Scientist: A loop phenylalanine with three binder arginines gathered around it stands out at this site on TolA, a cell envelope biogenesis protein from Phenylobacterium.

The target sequence is: MKVFVTSDGFTDYVVAVSSRAKALAAWGAHQDLFQTGGARETDDPELIAAASAQPGQVLRRPSTVTPLIPPKRASAKPAPPPPKPPVPTKPRGPTPAQLRKVAELEAELEATAERHAAELAVIAAEKRDLEQRRDASEAQFLSRRSELREALRKARLALR

The starting minibinder is: SARRRRRLAALGWEVSTPEENNATMGINMLRRLRRAGVSPEERARPYERYLREFREFMRRLAQ

A model of the two together, with the target as the first chain:
Amino acid sequence: MKVFVTSDGFTDYVVAVSSRAKALAAWGAHQDLFQTGGARETDDPELIAAASAQPGQVLRRPSTVTPLIPPKRASAKPAPPPPKPPVPTKPRGPTPAQLRKVAELEAELEATAERHAAELAVIAAEKRDLEQRRDASEAQFLSRRSELREALRKARLALR
Amino acid sequence: SARRRRRLAALGWEVSTPEENNATMGINMLRRLRRAGVSPEERARPYERYLREFREFMRRLAQ
């Protein structure tokens, strides 16, 4: 088992699998993130311990102060130089209507993804609450069972 | 196993599916490109697949 990591700049993803191809499949990636430098194998003992506890399952969390994938220096410098003035070439360029449609779809995608993320957070909180209630019920049962076993032991000794 | 999951959640980790990962990566990629000043024209082509997959994912949730 190897442990692989990737990041999208906001969320970090780790998985314990046997190959890079399996890591890409687990992340749902359609690009070879290892080829682009967006993914790597890690030897960080904390990441190995976390991923190996759930082999084959992706774990994700918000990106931390120490990035799992070191950012390129692009954040210290702007992206490539300003683009050249566009040369209009009909019919190959997008129309203003097409650009507006793309912007509208991007906004709708972001809003829908935010609602979905909020829904998943609520579901996750309810799941944690149910697990806590299950654990509390089990602890209460074990405590009561221990009390009853001791009382029964004492009562049986009194018969002898 | 339940104890391990609780420990992982306390460290901020959650289990996720390939579909959830793909959707999240696509949205976060779009956010990064917008913050970097990439034009809507340049953003549209790389993300058409995410839009199609996201619509399909939402349709499955509605069923």
């Amino acid at each position: 088992m190897k442990v692989f990591v990737t990041s999208d700049g906001f969320t970090d993803y780790v998985v314990a699998v046997s190959s890079r191809a399996k890591a890409l499949a687990a992340w749902g990636a359609h690009q070879d993130l290892f080829q682009t430098g967006g993914a790597r194998e890690t030897d960080d003992p904390e990441l190995i311990a976390a991923a190996s506890a759930q082999p084959g399952q992706v774990l994700r969390r918000p990106s931390t102060v120490t990035p799992l994938i070191p950012p390129k220096r692009a954040s210290a410098k702007p992206a490539p130089p300003p683009p050249k003035p566009p040369v209009p070439t009909k019919p190959r360029g997008p129309t203003p209507a097409q650009l507006r449609k793309v912007a509208e779809l991007e906004a709708e995608l972001e809003a829908t993804a935010e609602r979905h993320a909020a829904e998943l957070a609520v579901i996750a909180a309810e799941k944690r609450d149910l697990e806590q209630r299950r654990d509390a019920s089990e602890a209460q049962f074990l405590s009561r069972r221990s009390e009853l076993r001791e009382a029964l032991r004492k009562a049986r000794l009194a018969l002898r | 196993s339940a104890r391990r999951r609780r420990r992982l959640a306390a460290l901020g980790w959650e289990v996720s599916t390939p579909e959830e990962n793909n959707a999240t990566m696509g949205i976060n990629m779009l956010r990064r490109l917008r913050r970097a000043g990439v034009s809507p024209e340049e953003r549209a082509r790389p993300y058409e697949r995410y839009l199609r997959e996201f619509r399909e994912f939402m349709r499955r949730l509605a069923q």

Colleague: Every structure and binding change here comes from computation, and none from experiment. I'll mark target residues as such; all others belong to the binder.

Scientist: What does methionine in place of Phe57, in helix 3, do?

Colleague: Predicted binding is about the same, so the start remains the baseline, our best design so far. The ring rests against target His116, while methionine finds no steady partner. That contact seems to matter little in this pose.

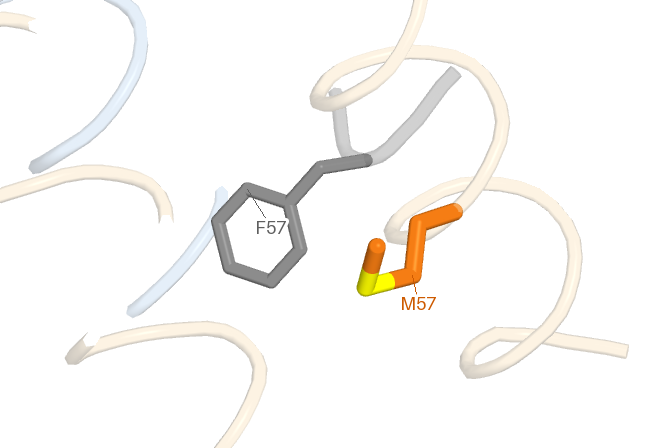
Methionine in place of Phe57, with the old side chain gray and the new one orange; target residues, blue in close-ups, are too distant to appear here. Each close-up shows one of several predicted models, with close polar atoms joined by dashes; some don't hold up in repeat predictions, and the text doesn't count them.

Scientist: And glycines in place of Arg31 in helix 2 and Arg49 in helix 3?

Colleague: The pair is predicted to weaken binding. Arg31 lies against target Phe10, and Arg49 hydrogen-bonds to target His30. The variant has no reliable pose, so lost contacts and floppier helices are both possible causes.

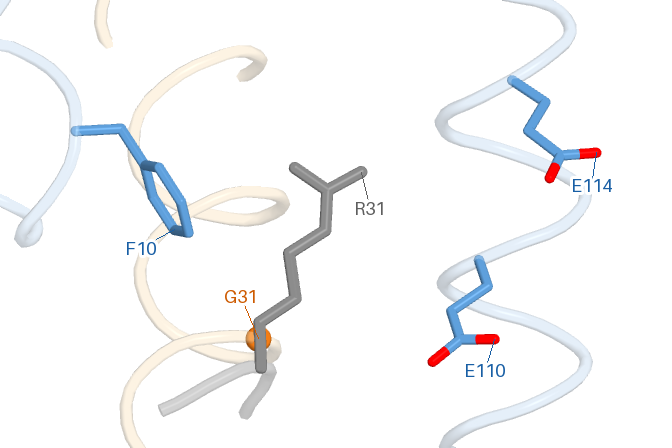
Glycine in place of Arg31, with target Phe10, Glu110 and Glu114.

Scientist: What about phenylalanine in place of Ser16, in the first loop?

Colleague: It is predicted to destabilize the complex greatly. Serine pairs its backbone with target Val58 and sits against target Arg60. The variant cannot be placed confidently, perhaps because a ring crowds that close approach.

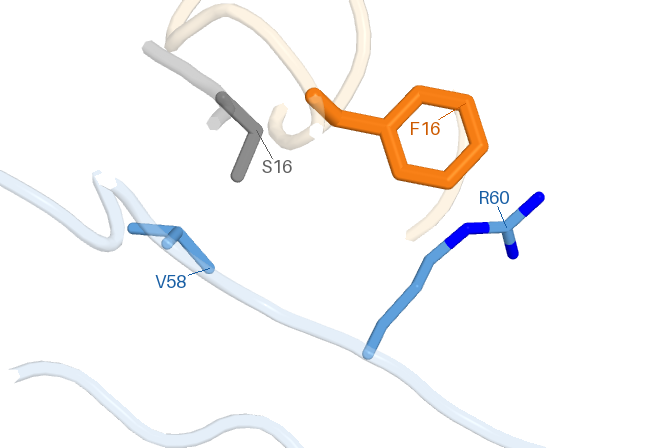
Phenylalanine in place of Ser16, with target Val58 and Arg60.

Scientist: Asparagine in place of Arg34 in helix 2, with isoleucine in place of Glu41 in helix 3?

Colleague: That underperforms in silico. Arg34 forms a salt bridge with target Glu110, and Glu41 touches target Pro94. Neutral asparagine cannot keep the bridge, but with two swaps and an uncertain pose, neither takes the blame alone.

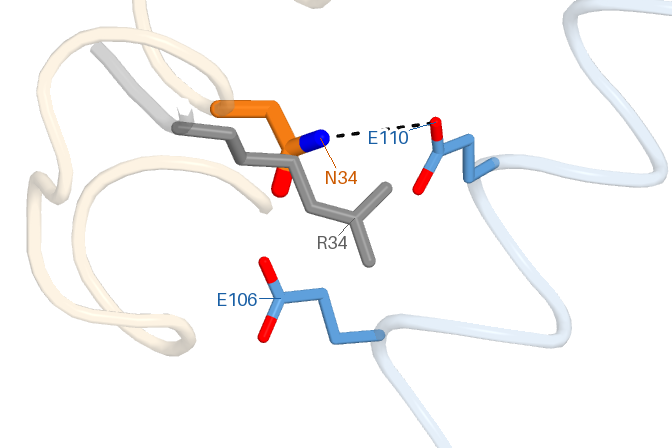
Asparagine in place of Arg34, with target Glu106 and Glu110.

Scientist: How does glycine in place of Glu53, in helix 3, fare?

Colleague: It is predicted to bind far more tightly and becomes the baseline. Glutamate hydrogen-bonds to target His30, which glycine only grazes. Arg4 and Leu8 now reach target Gln54, and Ala23 meets target Ala117, though other contacts go, including Arg6's salt bridge to target Asp135. Removing the side chain may let the binder settle better.

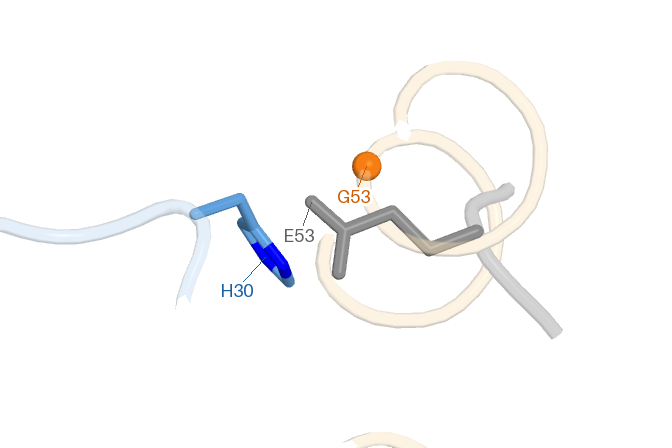
Glycine in place of Glu53, with target His30.

Scientist: And histidine in place of that Gly53?

Colleague: It is much less likely to bind, by the model. Histidine presses against target His30, while Asn22 loses its hydrogen bond to that same residue. Since glycine beats both glutamate and histidine, this spot probably needs room more than contact.

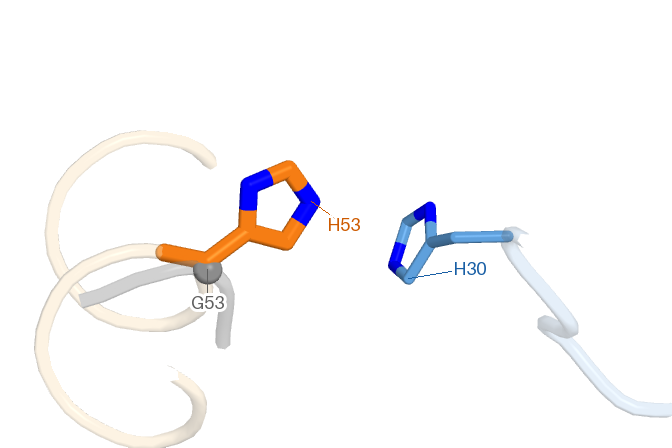
Histidine in place of Gly53, with target His30.

Scientist: What happens with leucine in place of Asn22, in helix 2?

Colleague: Binding is predicted to weaken sharply. Asparagine hydrogen-bonds to the target's Gly28 backbone and His30. Leucine's nonpolar side chain can make neither bond; it hardly meets that loop, and the pose moves.

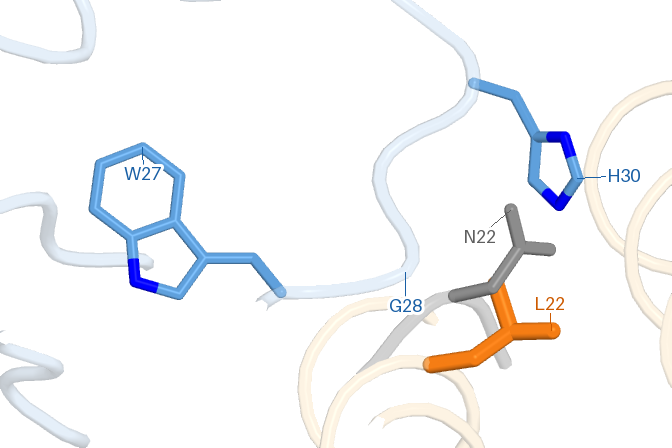
Leucine in place of Asn22, with target Trp27, Gly28 and His30.

Scientist: Alanine in place of Arg4, in helix 1?

Colleague: It performs about equally in silico, so the baseline stays. Arginine leans on target Ala53 and Gln54, whereas alanine just brushes the latter. Those contacts look dispensable.

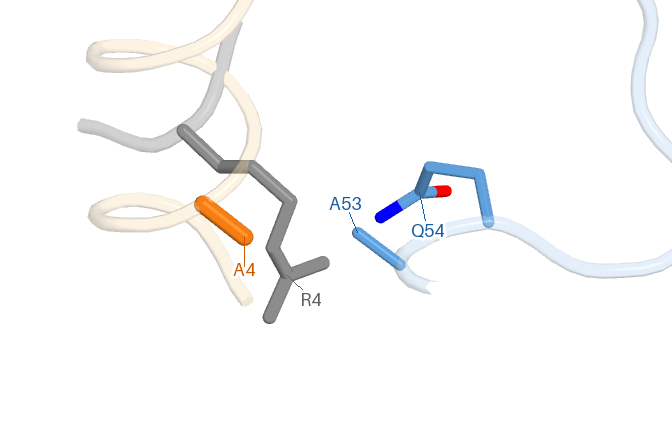
Alanine in place of Arg4, with target Ala53 and Gln54.

Scientist: What of tyrosines in place of both Arg4 and the loop residue Trp13?

Colleague: This variant is predicted to bind far more weakly. Tryptophan nestles among target Val14, Leu47, Ala50, Leu59, Arg60 and Arg61, and no dependable pose emerges after the swaps. A smaller ring may fill that largely hydrophobic patch poorly, though Tyr4 could contribute.

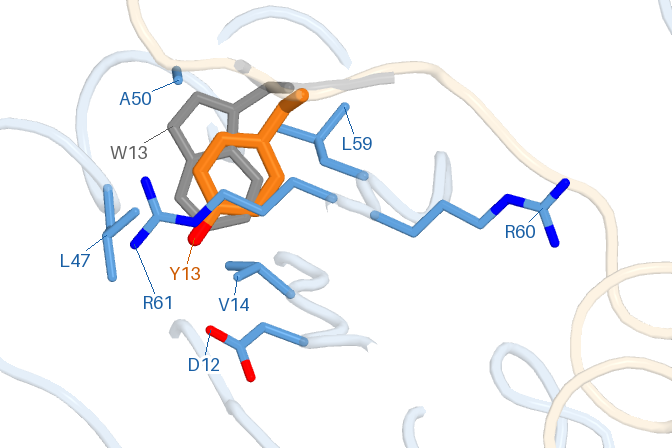
Tyrosine in place of Trp13, with target residues including Val14, Leu47 and Leu59.

Scientist: And arginine in place of Asn22?

Colleague: It underperforms in silico. Arginine keeps the hydrogen bonds to target Gly28 and His30, but Leu8, Ala23 and Tyr50 each lose a contact. Taken with leucine, this suggests the position suits a side chain both polar and compact.

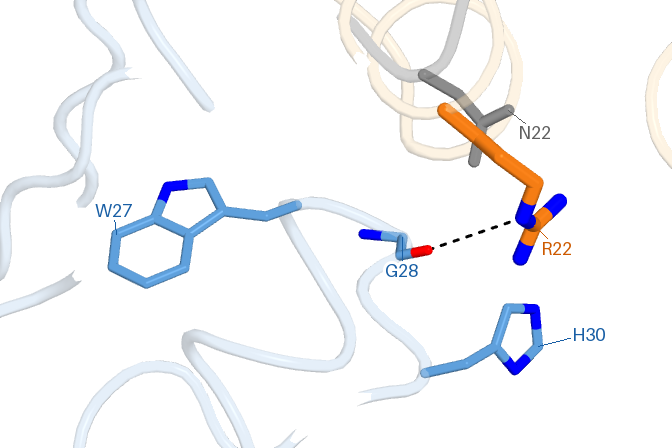
Arginine in place of Asn22, with target Trp27, Gly28 and His30.

Scientist: Next door, isoleucine in place of Ala23?

Colleague: The swap is predicted to destabilize the complex. Alanine fits against target Ala117, while isoleucine only skims target Leu120, and Asn22 and Phe57 stop packing against target Gly28. The branched bulk may disturb how the helices sit.

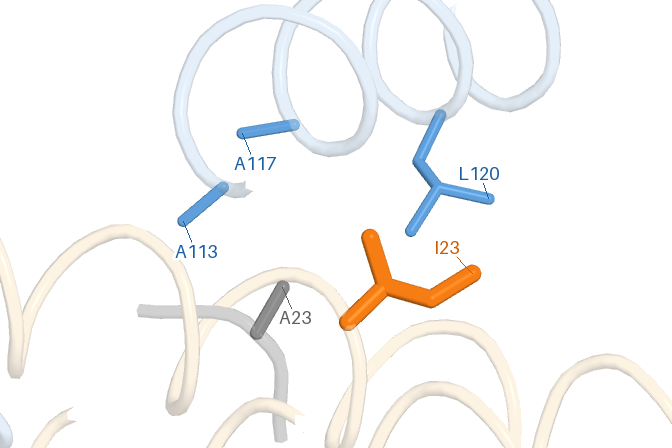
Isoleucine in place of Ala23, with target Ala113, Ala117 and Leu120.

Scientist: Further along helix 2, alanine in place of Arg32?

Colleague: By the model, binding becomes far less likely. Arginine hydrogen-bonds to the backbone of target Asp8 and lies against target Phe10. Alanine scarcely reaches the ring and the binder shifts, so the long side chain probably anchors this end.

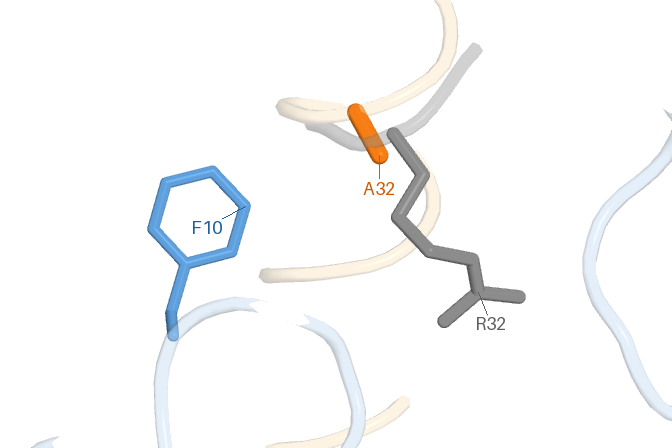
Alanine in place of Arg32, with target Phe10.

Scientist: What does glutamine in place of Met58, in helix 3, do?

Colleague: It is predicted to strengthen binding and joins Gly53 in the baseline. Methionine has no steady contact by now, whereas glutamine hydrogen-bonds to the backbones of target Leu24 and Ala29 and touches target Gly28. The pose shifts, and Asn22 loses its bond to target His30. The amide plausibly pins down the helix.

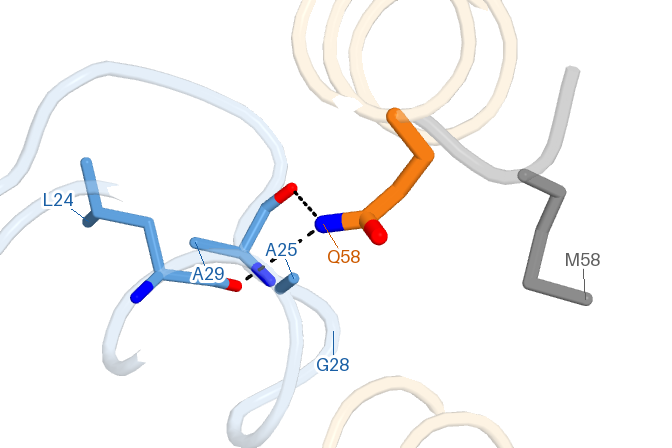
Glutamine in place of Met58, with target Leu24, Ala25, Gly28 and Ala29.

Scientist: Alanine in place of Pro18 in helix 2, plus aspartate in place of Leu61 in helix 3?

Colleague: Together they are predicted to weaken binding. Proline rests on target Ala26, and leucine covers target Ala21, Leu24 and Ala25. In the altered pose, alanine makes only glancing contact and aspartate nothing steady. A charge likely suits that nonpolar patch poorly, but the trial doesn't separate the swaps.

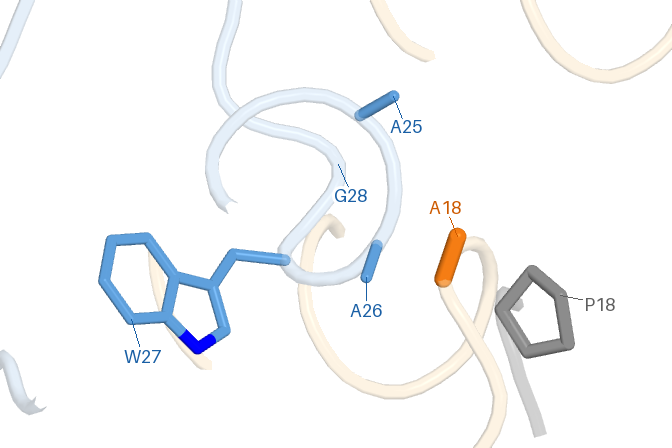
Alanine in place of Pro18, with target Ala25, Ala26, Trp27 and Gly28.

Scientist: How about alanine in place of Arg4 again, with histidine in place of Tyr50 in helix 3?

Colleague: The pair outperforms the baseline in silico, and both carry forward. Tyrosine packs against target His30; histidine does too and adds a hydrogen bond. Ala4 gives up the contact with target Ala53. Since that swap alone is neutral on an earlier baseline, histidine is the likelier contributor, though it isn't tested alone.

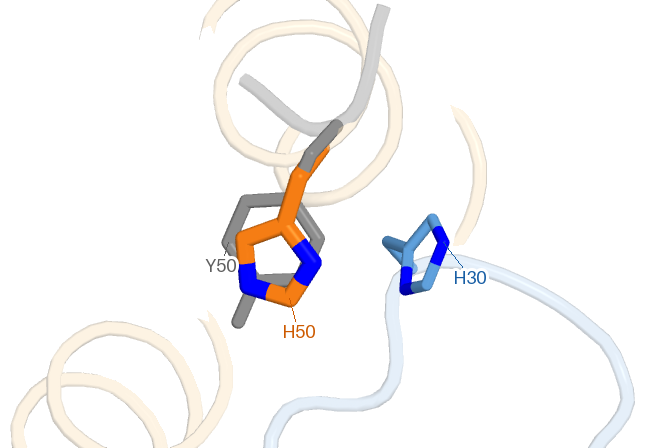
Histidine in place of Tyr50, with target His30.

Scientist: Phenylalanine in place of Met25 in helix 2, and tyrosine in place of Phe54 in helix 3?

Colleague: That design is predicted to bind more weakly. Position 25 keeps target Asp8 and Tyr13 and adds target Leu33, while position 54 keeps target Gly28 and adds target His30. Gln58 slips off target Ala25, but the contacts don't clearly explain the result.

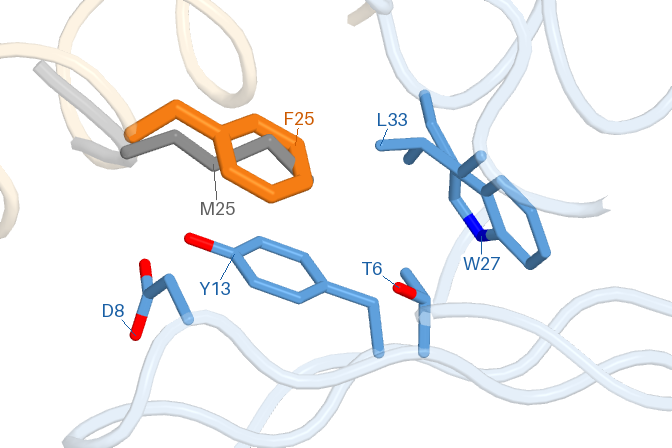
Phenylalanine in place of Met25, with target residues including Asp8, Tyr13 and Leu33.

Scientist: And arginine in place of Glu19 in helix 2, with methionine in place of Tyr47 in helix 3?

Colleague: They are predicted to destabilize the complex severely. Neither position has much target contact before or after. Yet the binder moves, parting Asn28 from target Thr11 and Arg31 from target Phe10, and breaking His50's bond to target His30. The effect may be indirect, and either swap could cause it.

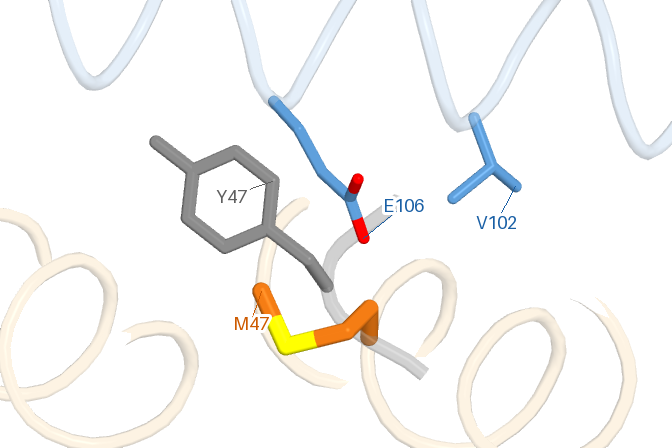
Methionine in place of Tyr47, with target Val102 and Glu106.

Scientist: What about asparagine in place of Phe57?

Colleague: It underperforms by a wide margin in silico. The ring now spans target Leu24 and the target loop from Ala29 to Asp32. Asparagine offers just a hydrogen bond to the target's Ala29 backbone, and Gln58 loses its bond to target Leu24. Methionine is tolerated in the starting pose, so bulk here may matter more once it faces this loop.

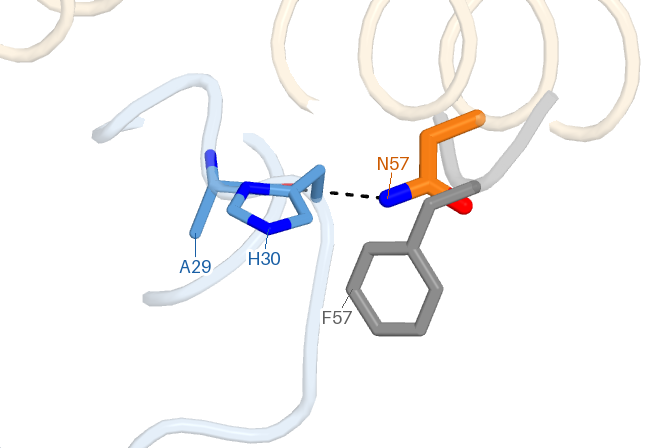
Asparagine in place of Phe57, with target Ala29 and His30.

Scientist: And aspartate in place of Trp13?

Colleague: It is predicted to bind far more weakly. A small charged group replaces the broad ring lying on target Val14, Leu47 and Leu59, and no trustworthy pose results. As the tyrosine trial also suggests, this patch seems to need a large hydrophobic partner.

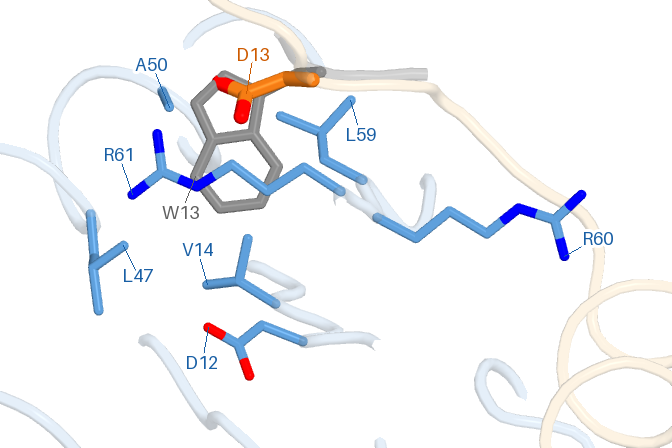
Aspartate in place of Trp13, overlaid on the baseline pose, with target residues including Val14, Leu47 and Leu59.

Scientist: Which design comes out best overall?

Colleague: The one carrying Ala4, His50, Gly53 and Gln58. It is predicted to bind far more tightly than the start, with a confidently modelled interface.

Its sequence is: SARARRRLAALGWEVSTPEENNATMGINMLRRLRRAGVSPEERARPYERHLRGFREFQRRLAQ

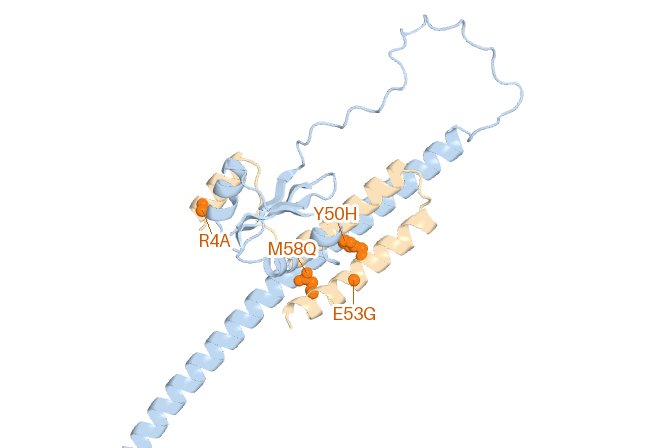
The final complex, with the target pale blue, the binder pale orange and side chains that differ from the start as orange spheres.

Scientist: So what does this target want from a binder?

Colleague: The predictions favor Trp13 on the target's hydrophobic patch, followed by a loop whose Glu14 and small Ser16 pair with the target's strand backbone. In helix 2 they favor compact, polar Asn22, small Ala23 and long Arg32 beside target Phe10, with Arg31 and Arg34 facing target glutamates. Helix 3 does best with His50 bonding to target His30, open space at Gly53, Gln58 bonding to target backbone, and nonpolar Phe57 and Leu61 around target Leu24. They disfavor added bulk at positions 16, 22, 23 and 53, trimming Arg32, and small polar or charged replacements for Trp13 and Phe57.